Engineer: The target is CcmA, a bacterial protein involved in determining cell shape. Its sequence, possibly just one domain, is: MAKKDDFFKMGSQETVIGHTVKLKGNLKSQHDIVIDGELTGDIDSESTVTIGHGAIVSAGIKAKNVVISGNLEGDIDAEISVEITQTGKVLGNIKSASLSIDAGAFFEGQSSMKGTKEPPLKTAAEVQNKDNDIKPFFE

The starting antibody Fv is: VH: EVQLVESGGGLVQPGGSLRLSCAASGFNITFFRIHWVRQAPGKGLEWVGWIYLDKGLTDYADSVKGRFTISADTSKNTAYLQMNSLRAEDTAVYYCARITYSTSYWGQGTLVTVSS VL: DIQMTQSPSSLSASVGDRVTITCRASQDVYKWLAWYQQKPGKAPKLLIYSADKLGSGVPSRFSGSGSGTDFTLTISSLQPEDFATYYCQQRLDLPLTFGQGTKVEIK

Predicted starting complex, target first:
């Protein structure tokens, strides 16, 4: 007898922040989190985080999967996948096993694959010797 | 490369008006929050306001709300700070800045002096 | 509004010294705190974002720590070029607010 089946009078549990909500703080859930409003803070889910089309989010995100259709400023650490849909905009760094960027999406930041080869060490001394020379790794 | 250059500062009498410009290069201002931050002589930094053209959003510090207006001209890739009903306490170096989660790019600042 | 209070307002130290500057927020800002360095006549430069992450091109002698309401900027071995004023800034809520600044003078 599966105990999780005993509570299925309503699909999966999820947290939804509606489009009129402005939230400052952290969200942590074992389930899906959907942000359609404004949020500043950190988001930690064991499942999928969705940044809806009209959302304005400034957050570090840790999740299994992340789907971005709105505006996100922050770093993403996804166990499996990140998808930036046609309307999505991400400013920040992405770590994931898979990254999909639809035509029309905007991304400015670095992406690294989990379990990929480490980039060669590009002389840490050069970086330190150029203390005010800011060169984004993207453009 | 990302650059921001402010202009339009100067001397103005109390009650007067002045418009500052923030010319951006190396990026499209439409897709970034452009902030104005000021610093009175010998004092700390004070956030003035911001514009986020992509979302049609502006906001202002209470100290300038109703007197200052931030706008932009995307064809010139330039943001503006319109300052009306200026007061002596508005005397400061005014910076524009592109501030994101992990980066900030600031202009050199332009001095506004409000005195009789 | 979230008030940011820095301590000390000024200090003098020698090259090689370890310098610690603190910043306290009037309410929980989680890790949404930045540190800036400003040299005379120049615009501020980002040193630390998200409380403890090093900005691009910033020397590793700078580090940040803390979360919630209490934050610290540390310079592990002060260099002559570190003469500057340092500001914390909370980035959780509008209006964005800065600490009053800490002036570091090198003997």

Where is the site?

Analyst: Almost entirely on the target's strands, which present charged residues such as Lys24, Glu73, Asp75, Lys89 and Glu108, several glycines, and hydrophobic Leu91 and Phe106. Numbering is sequential along each chain, and binder residues always carry VH or VL. Every structure and outcome here is computed, with no measured affinity behind it.

Engineer: Does VL D93P reduce binding to the target?

Analyst: Yes, the prediction is a large drop from the starting design. VL Asp93, in CDR-L3, lies against the target's Lys24 and forms a salt bridge with it. Proline has no charge and constrains the backbone, and either could matter. The variant cannot be placed reliably on the target.

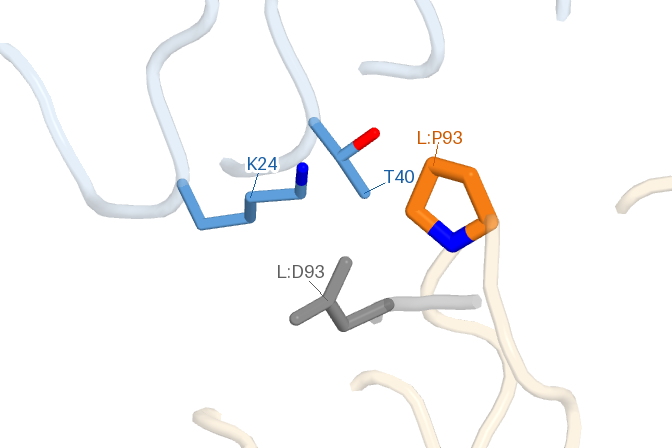
VL D93P laid onto the earlier pose near Lys24 and Thr40, with the old side chain gray, the new one orange and target residues blue. Each close-up shows one of several predicted models, with close polar atoms joined by dashes; some don't hold up in repeat predictions, and the text doesn't count them.

Engineer: Would the binder do better or worse with VL Y30H and VL Y49I together?

Analyst: Much worse, by prediction. VL Tyr30 in CDR-L1 rests on the target's Gly25 and Asn26, while framework VL Tyr49 only grazes Asp75. Both substitutions remove a broad aromatic ring, but the new pose is uncertain and neither can be blamed individually.

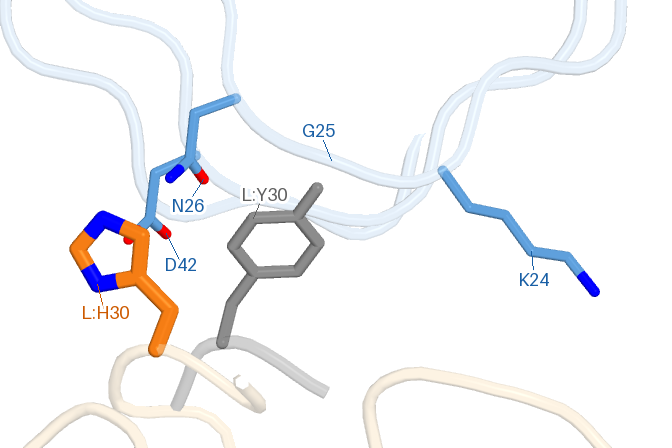
VL Y30H with the target's Lys24, Gly25, Asn26 and Asp42.

Engineer: Gain, loss or no change from VH Y101F?

Analyst: A predicted loss. VH Tyr101 in CDR-H3 lies across the target's Glu73, Gly74 and Asp75. Phenylalanine keeps the ring without its hydroxyl, which may suit this acidic patch less well. No dependable pose emerges to confirm that.

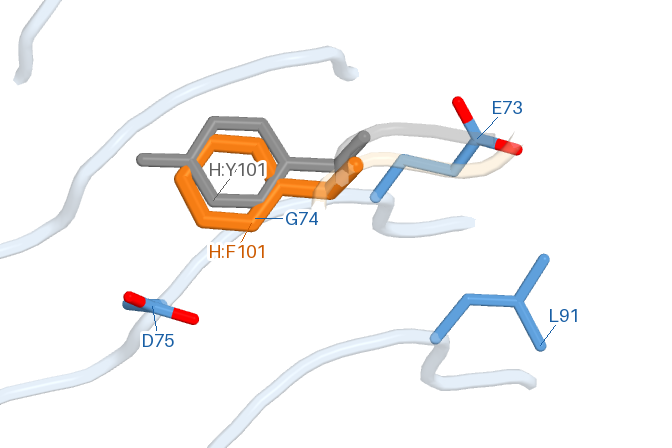
VH Y101F with the target's Glu73, Gly74, Asp75 and Leu91.

Engineer: What is the expected outcome of VL Y49K, relative to the best design so far?

Analyst: Binding is likely impaired. Lysine might seem a natural partner for the target's Asp75, which VL Tyr49 just brushes, but VL Lys53 in CDR-L2 already pairs with it. Another positive charge may add little, though the variant's placement is too uncertain to tell.

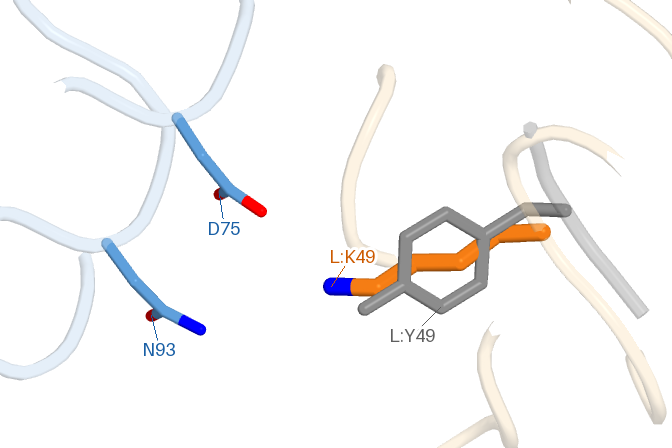
VL Y49K with the target's Asp75 and Asn93.

Engineer: Is binding lost with VH T100K?

Analyst: It is predicted to decline steeply. VH Thr100 in CDR-H3 makes only glancing contact with the target's Glu73 and Leu91. Lysine could complement the glutamate, yet no convincing complex results. Perhaps a long side chain does not fit here.

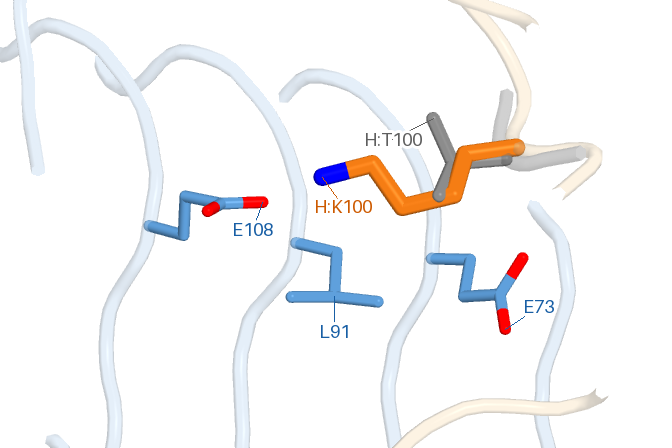
VH T100K laid onto the earlier pose near the target's Glu73, Leu91 and Glu108.

Engineer: Does VH F31I reduce binding?

Analyst: No, it increases predicted binding, and this variant becomes the best design so far. VH Phe31 in CDR-H1 makes a backbone hydrogen bond to the target's Lys89. Isoleucine instead packs against Lys89 and Phe106, plausibly a good hydrophobic fit to the lysine's carbon chain and the ring. VH Asp54 also settles against Lys89, while VH Tyr52 loses its hydrogen bond there.

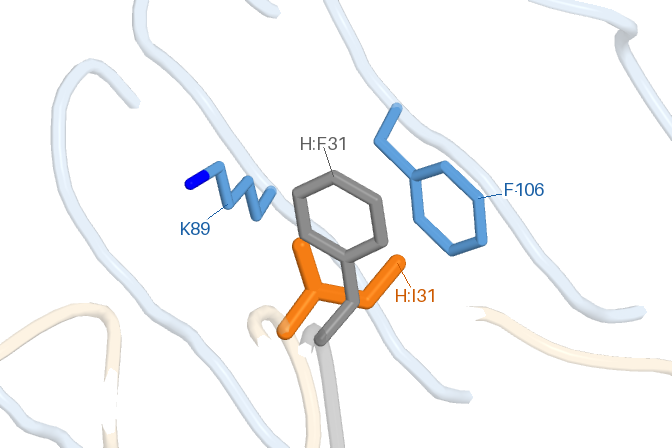
VH F31I with the target's Lys89 and Phe106.

Engineer: Better or worse after VH Y52R?

Analyst: Far worse in the prediction. VH Tyr52 in CDR-H2 sits against the target's Ile56 and Asn71 and hydrogen bonds to Asn71. Arginine gives that up and brings a positive charge close to Lys89, so repulsion is a likely contributor. VH Asp54 and VH Lys55 lose their packing on Lys89 and Asn71 respectively, although VH Ile31 gains a backbone bond to Lys89.

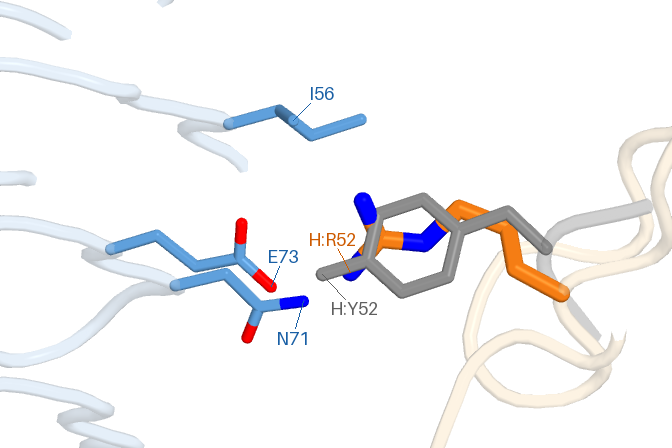
VH Y52R with the target's Ile56, Asn71 and Glu73.

Engineer: Gain, loss or no change from VL Y30F with VL W32H?

Analyst: A predicted gain, so both CDR-L1 substitutions join VH Ile31 in the best design so far. VL Phe30 covers the target's Gly25 and Asn26 as tyrosine does, suggesting the hydroxyl is dispensable. VL Trp32 spans Thr40, Gly41, Ser58 and Ala59. The smaller histidine keeps to Thr40 and Gly41 and hydrogen bonds to the Gly41 backbone, which glycine leaves accessible.

VH Tyr101 now reaches Ala59 and VH Arg33 packs against Glu73, while VH Asp54 loses a hydrogen bond to Asn71 and its packing on Lys89. The new backbone bond may help, but the credit belongs to the pair.

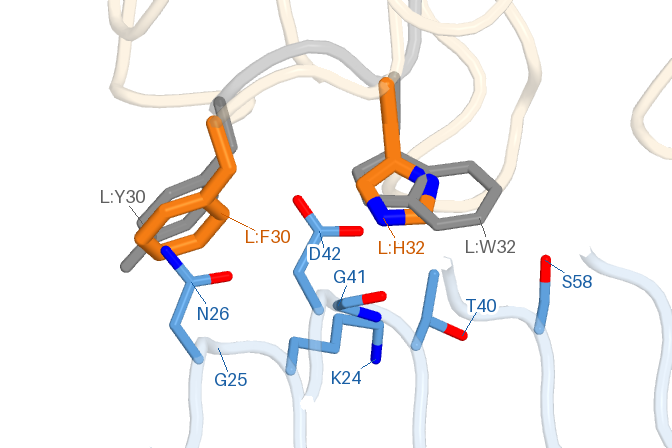
VL W32H and VL Y30F with the target's Gly25, Asn26, Thr40, Gly41 and Ser58.

Engineer: How is VH T100F expected to compare with the best design so far?

Analyst: Likely much impaired. Where VH Thr100 skims the target's Glu73 and Leu91, phenylalanine packs against Leu91. That looks favorable, so the contacts do not explain the drop. Taken with the lysine result, it suggests that bulk is unwelcome.

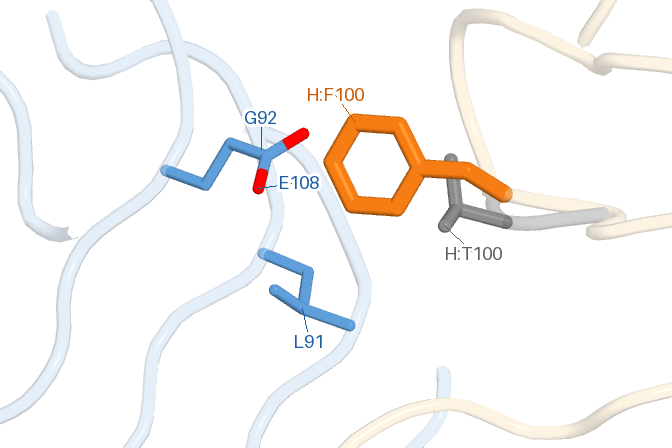
VH T100F, with the old binder laid onto the new pose, near the target's Leu91, Gly92 and Glu108.

Engineer: Is binding lost with VH Y101S?

Analyst: No, predicted binding is roughly preserved, and the best design so far keeps its tyrosine. That ring covers the target's Ala59, Glu73, Gly74 and Asp75, whereas serine only just reaches Glu73 and Gly74. VH Asp54 regains its hydrogen bond to Asn71, perhaps compensating. Serine and tyrosine share a hydroxyl that phenylalanine lacks, so polarity may matter more than size, though the phenylalanine variant has a different background.

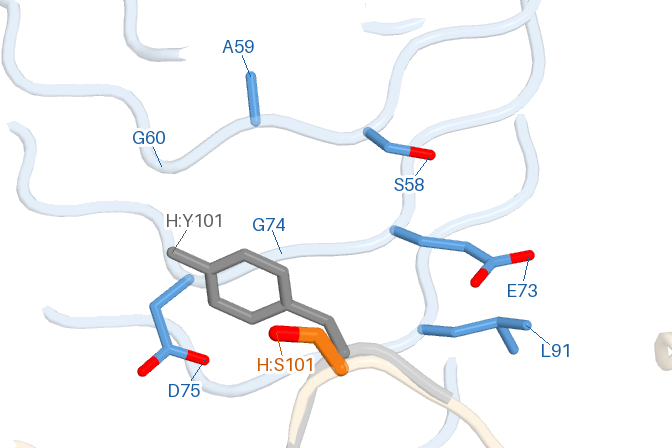
VH Y101S with the target's Ala59, Glu73, Gly74 and Asp75.

Engineer: Does VH T100R reduce binding?

Analyst: Yes, sharply, according to the prediction. The light touch of VH Thr100 on the target's Glu73 and Leu91 gives way to a complex with no trustworthy pose. Arginine, lysine and phenylalanine are all much larger than threonine, so limited room is a better common explanation than charge.

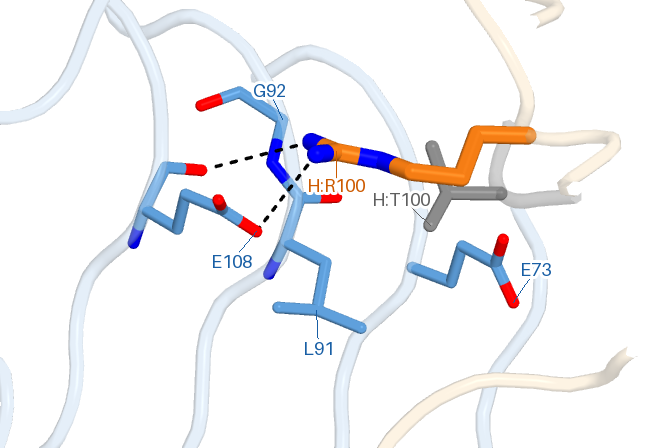
VH T100R with the target's Glu73, Leu91, Gly92 and Glu108.

Engineer: Would the binder do better or worse after VH I31F?

Analyst: Better, as predicted, and this return to the original residue is carried forward. Both side chains here pack against the target's Phe106, with a backbone hydrogen bond to Lys89. VH Tyr52 gains a hydrogen bond to Glu73, and VL Lys53 loses its salt bridge to Asp75. The opposite substitution also helps before the CDR-L1 changes, so the preference may depend on context or reflect uncertainty in the predictions. The local contacts do not settle it.

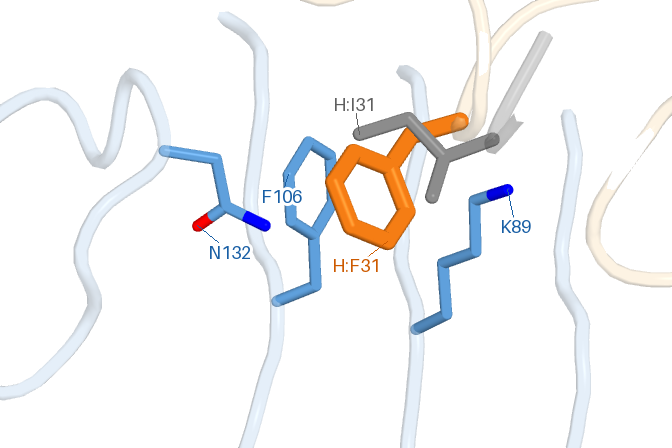
VH I31F with the target's Lys89, Phe106 and Asn132.

Engineer: Gain, loss or no change from VH F31G?

Analyst: A large predicted loss. Glycine keeps the backbone bond to the target's Lys89 but has nothing to lay against Phe106. VH Tyr52 loses its hydrogen bonds to Glu73 and Lys89, and the return of the VL Lys53 salt bridge to Asp75 does not make up the difference. A hydrophobic side chain, whether isoleucine or phenylalanine, seems to steady this region.

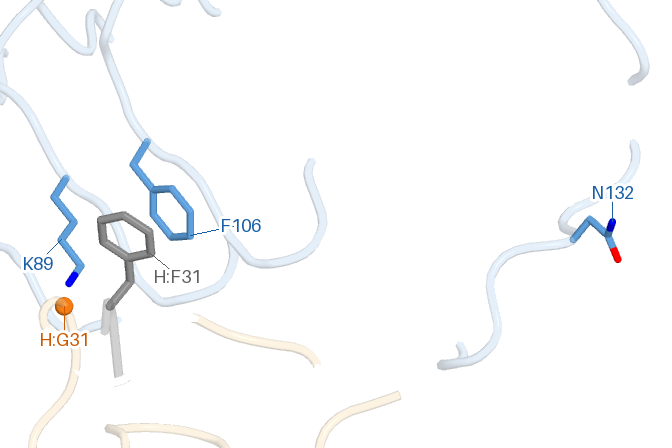
VH F31G with the target's Lys89, Phe106 and Asn132.

Engineer: What is the expected outcome of VH Y101K against the best design so far?

Analyst: Likely severely impaired. VH Tyr101 now hydrogen bonds to the backbone of the target's Gly60, besides covering Ala59, Glu73, Gly74 and Asp75. Lysine retains only Glu73 and Gly74, with no salt bridge, and the pose shifts. VH Tyr52 loses its bond to Glu73, while VH Lys55 gains one to Asn71. Since serine is tolerated, lost packing alone is an unlikely cause. The long, charged side chain may itself be disruptive.

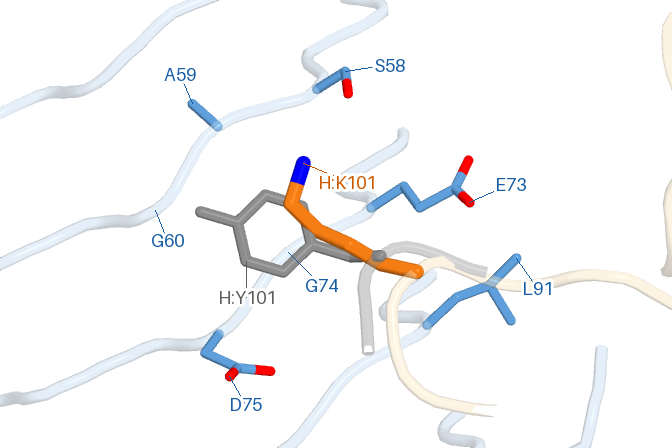
VH Y101K with the target's Ala59, Gly60, Glu73, Gly74 and Asp75.

Engineer: Which design is best overall?

Analyst: The one with VL Y30F and VL W32H, and VH Phe31 restored. It is predicted to bind far better than the start, with a confidently modelled interface. Its sequence is: VH: EVQLVESGGGLVQPGGSLRLSCAASGFNITFFRIHWVRQAPGKGLEWVGWIYLDKGLTDYADSVKGRFTISADTSKNTAYLQMNSLRAEDTAVYYCARITYSTSYWGQGTLVTVSS VL: DIQMTQSPSSLSASVGDRVTITCRASQDVFKHLAWYQQKPGKAPKLLIYSADKLGSGVPSRFSGSGSGTDFTLTISSLQPEDFATYYCQQRLDLPLTFGQGTKVEIK

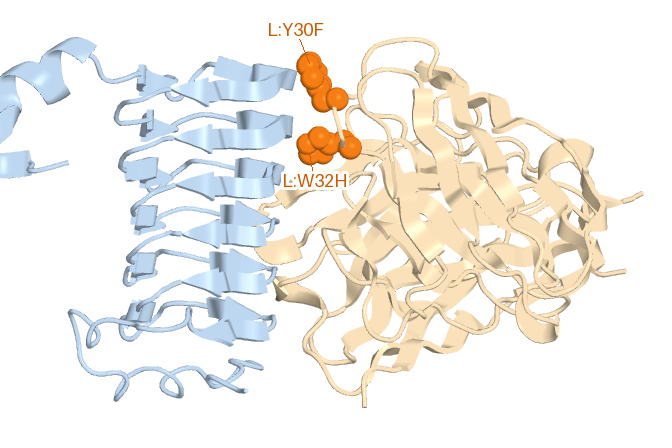
The final complex, with the target pale blue, the binder pale orange and side chains that differ from the start as orange spheres.

Engineer: What does this target want from a binder?

Analyst: The predictions favor a hydrophobic side chain at VH position 31 against the target's Phe106, tyrosine at VH 52 for Asn71, Glu73 and Lys89, a small residue like threonine at VH 100, and tyrosine or serine at VH 101. In VL they favor Phe30 and His32 together over Gly25 and Gly41, Tyr49, which finally hydrogen bonds to Asp75, and Asp93 opposite Lys24.

Other modelled supports are never varied: VH Phe32 against the target's Leu91 and Phe106, and salt bridges from VH Arg33 to Glu73, VH Asp54 to Lys89 and VH Arg98 to Glu108.

The predictions disfavor glycine at VH 31, bulk at VH 100, phenylalanine at VH 101 and proline at VL 93. They also argue against adding positive charge just because acidic residues are near: it fares worse at VH 52, VH 100, VH 101 and VL 49.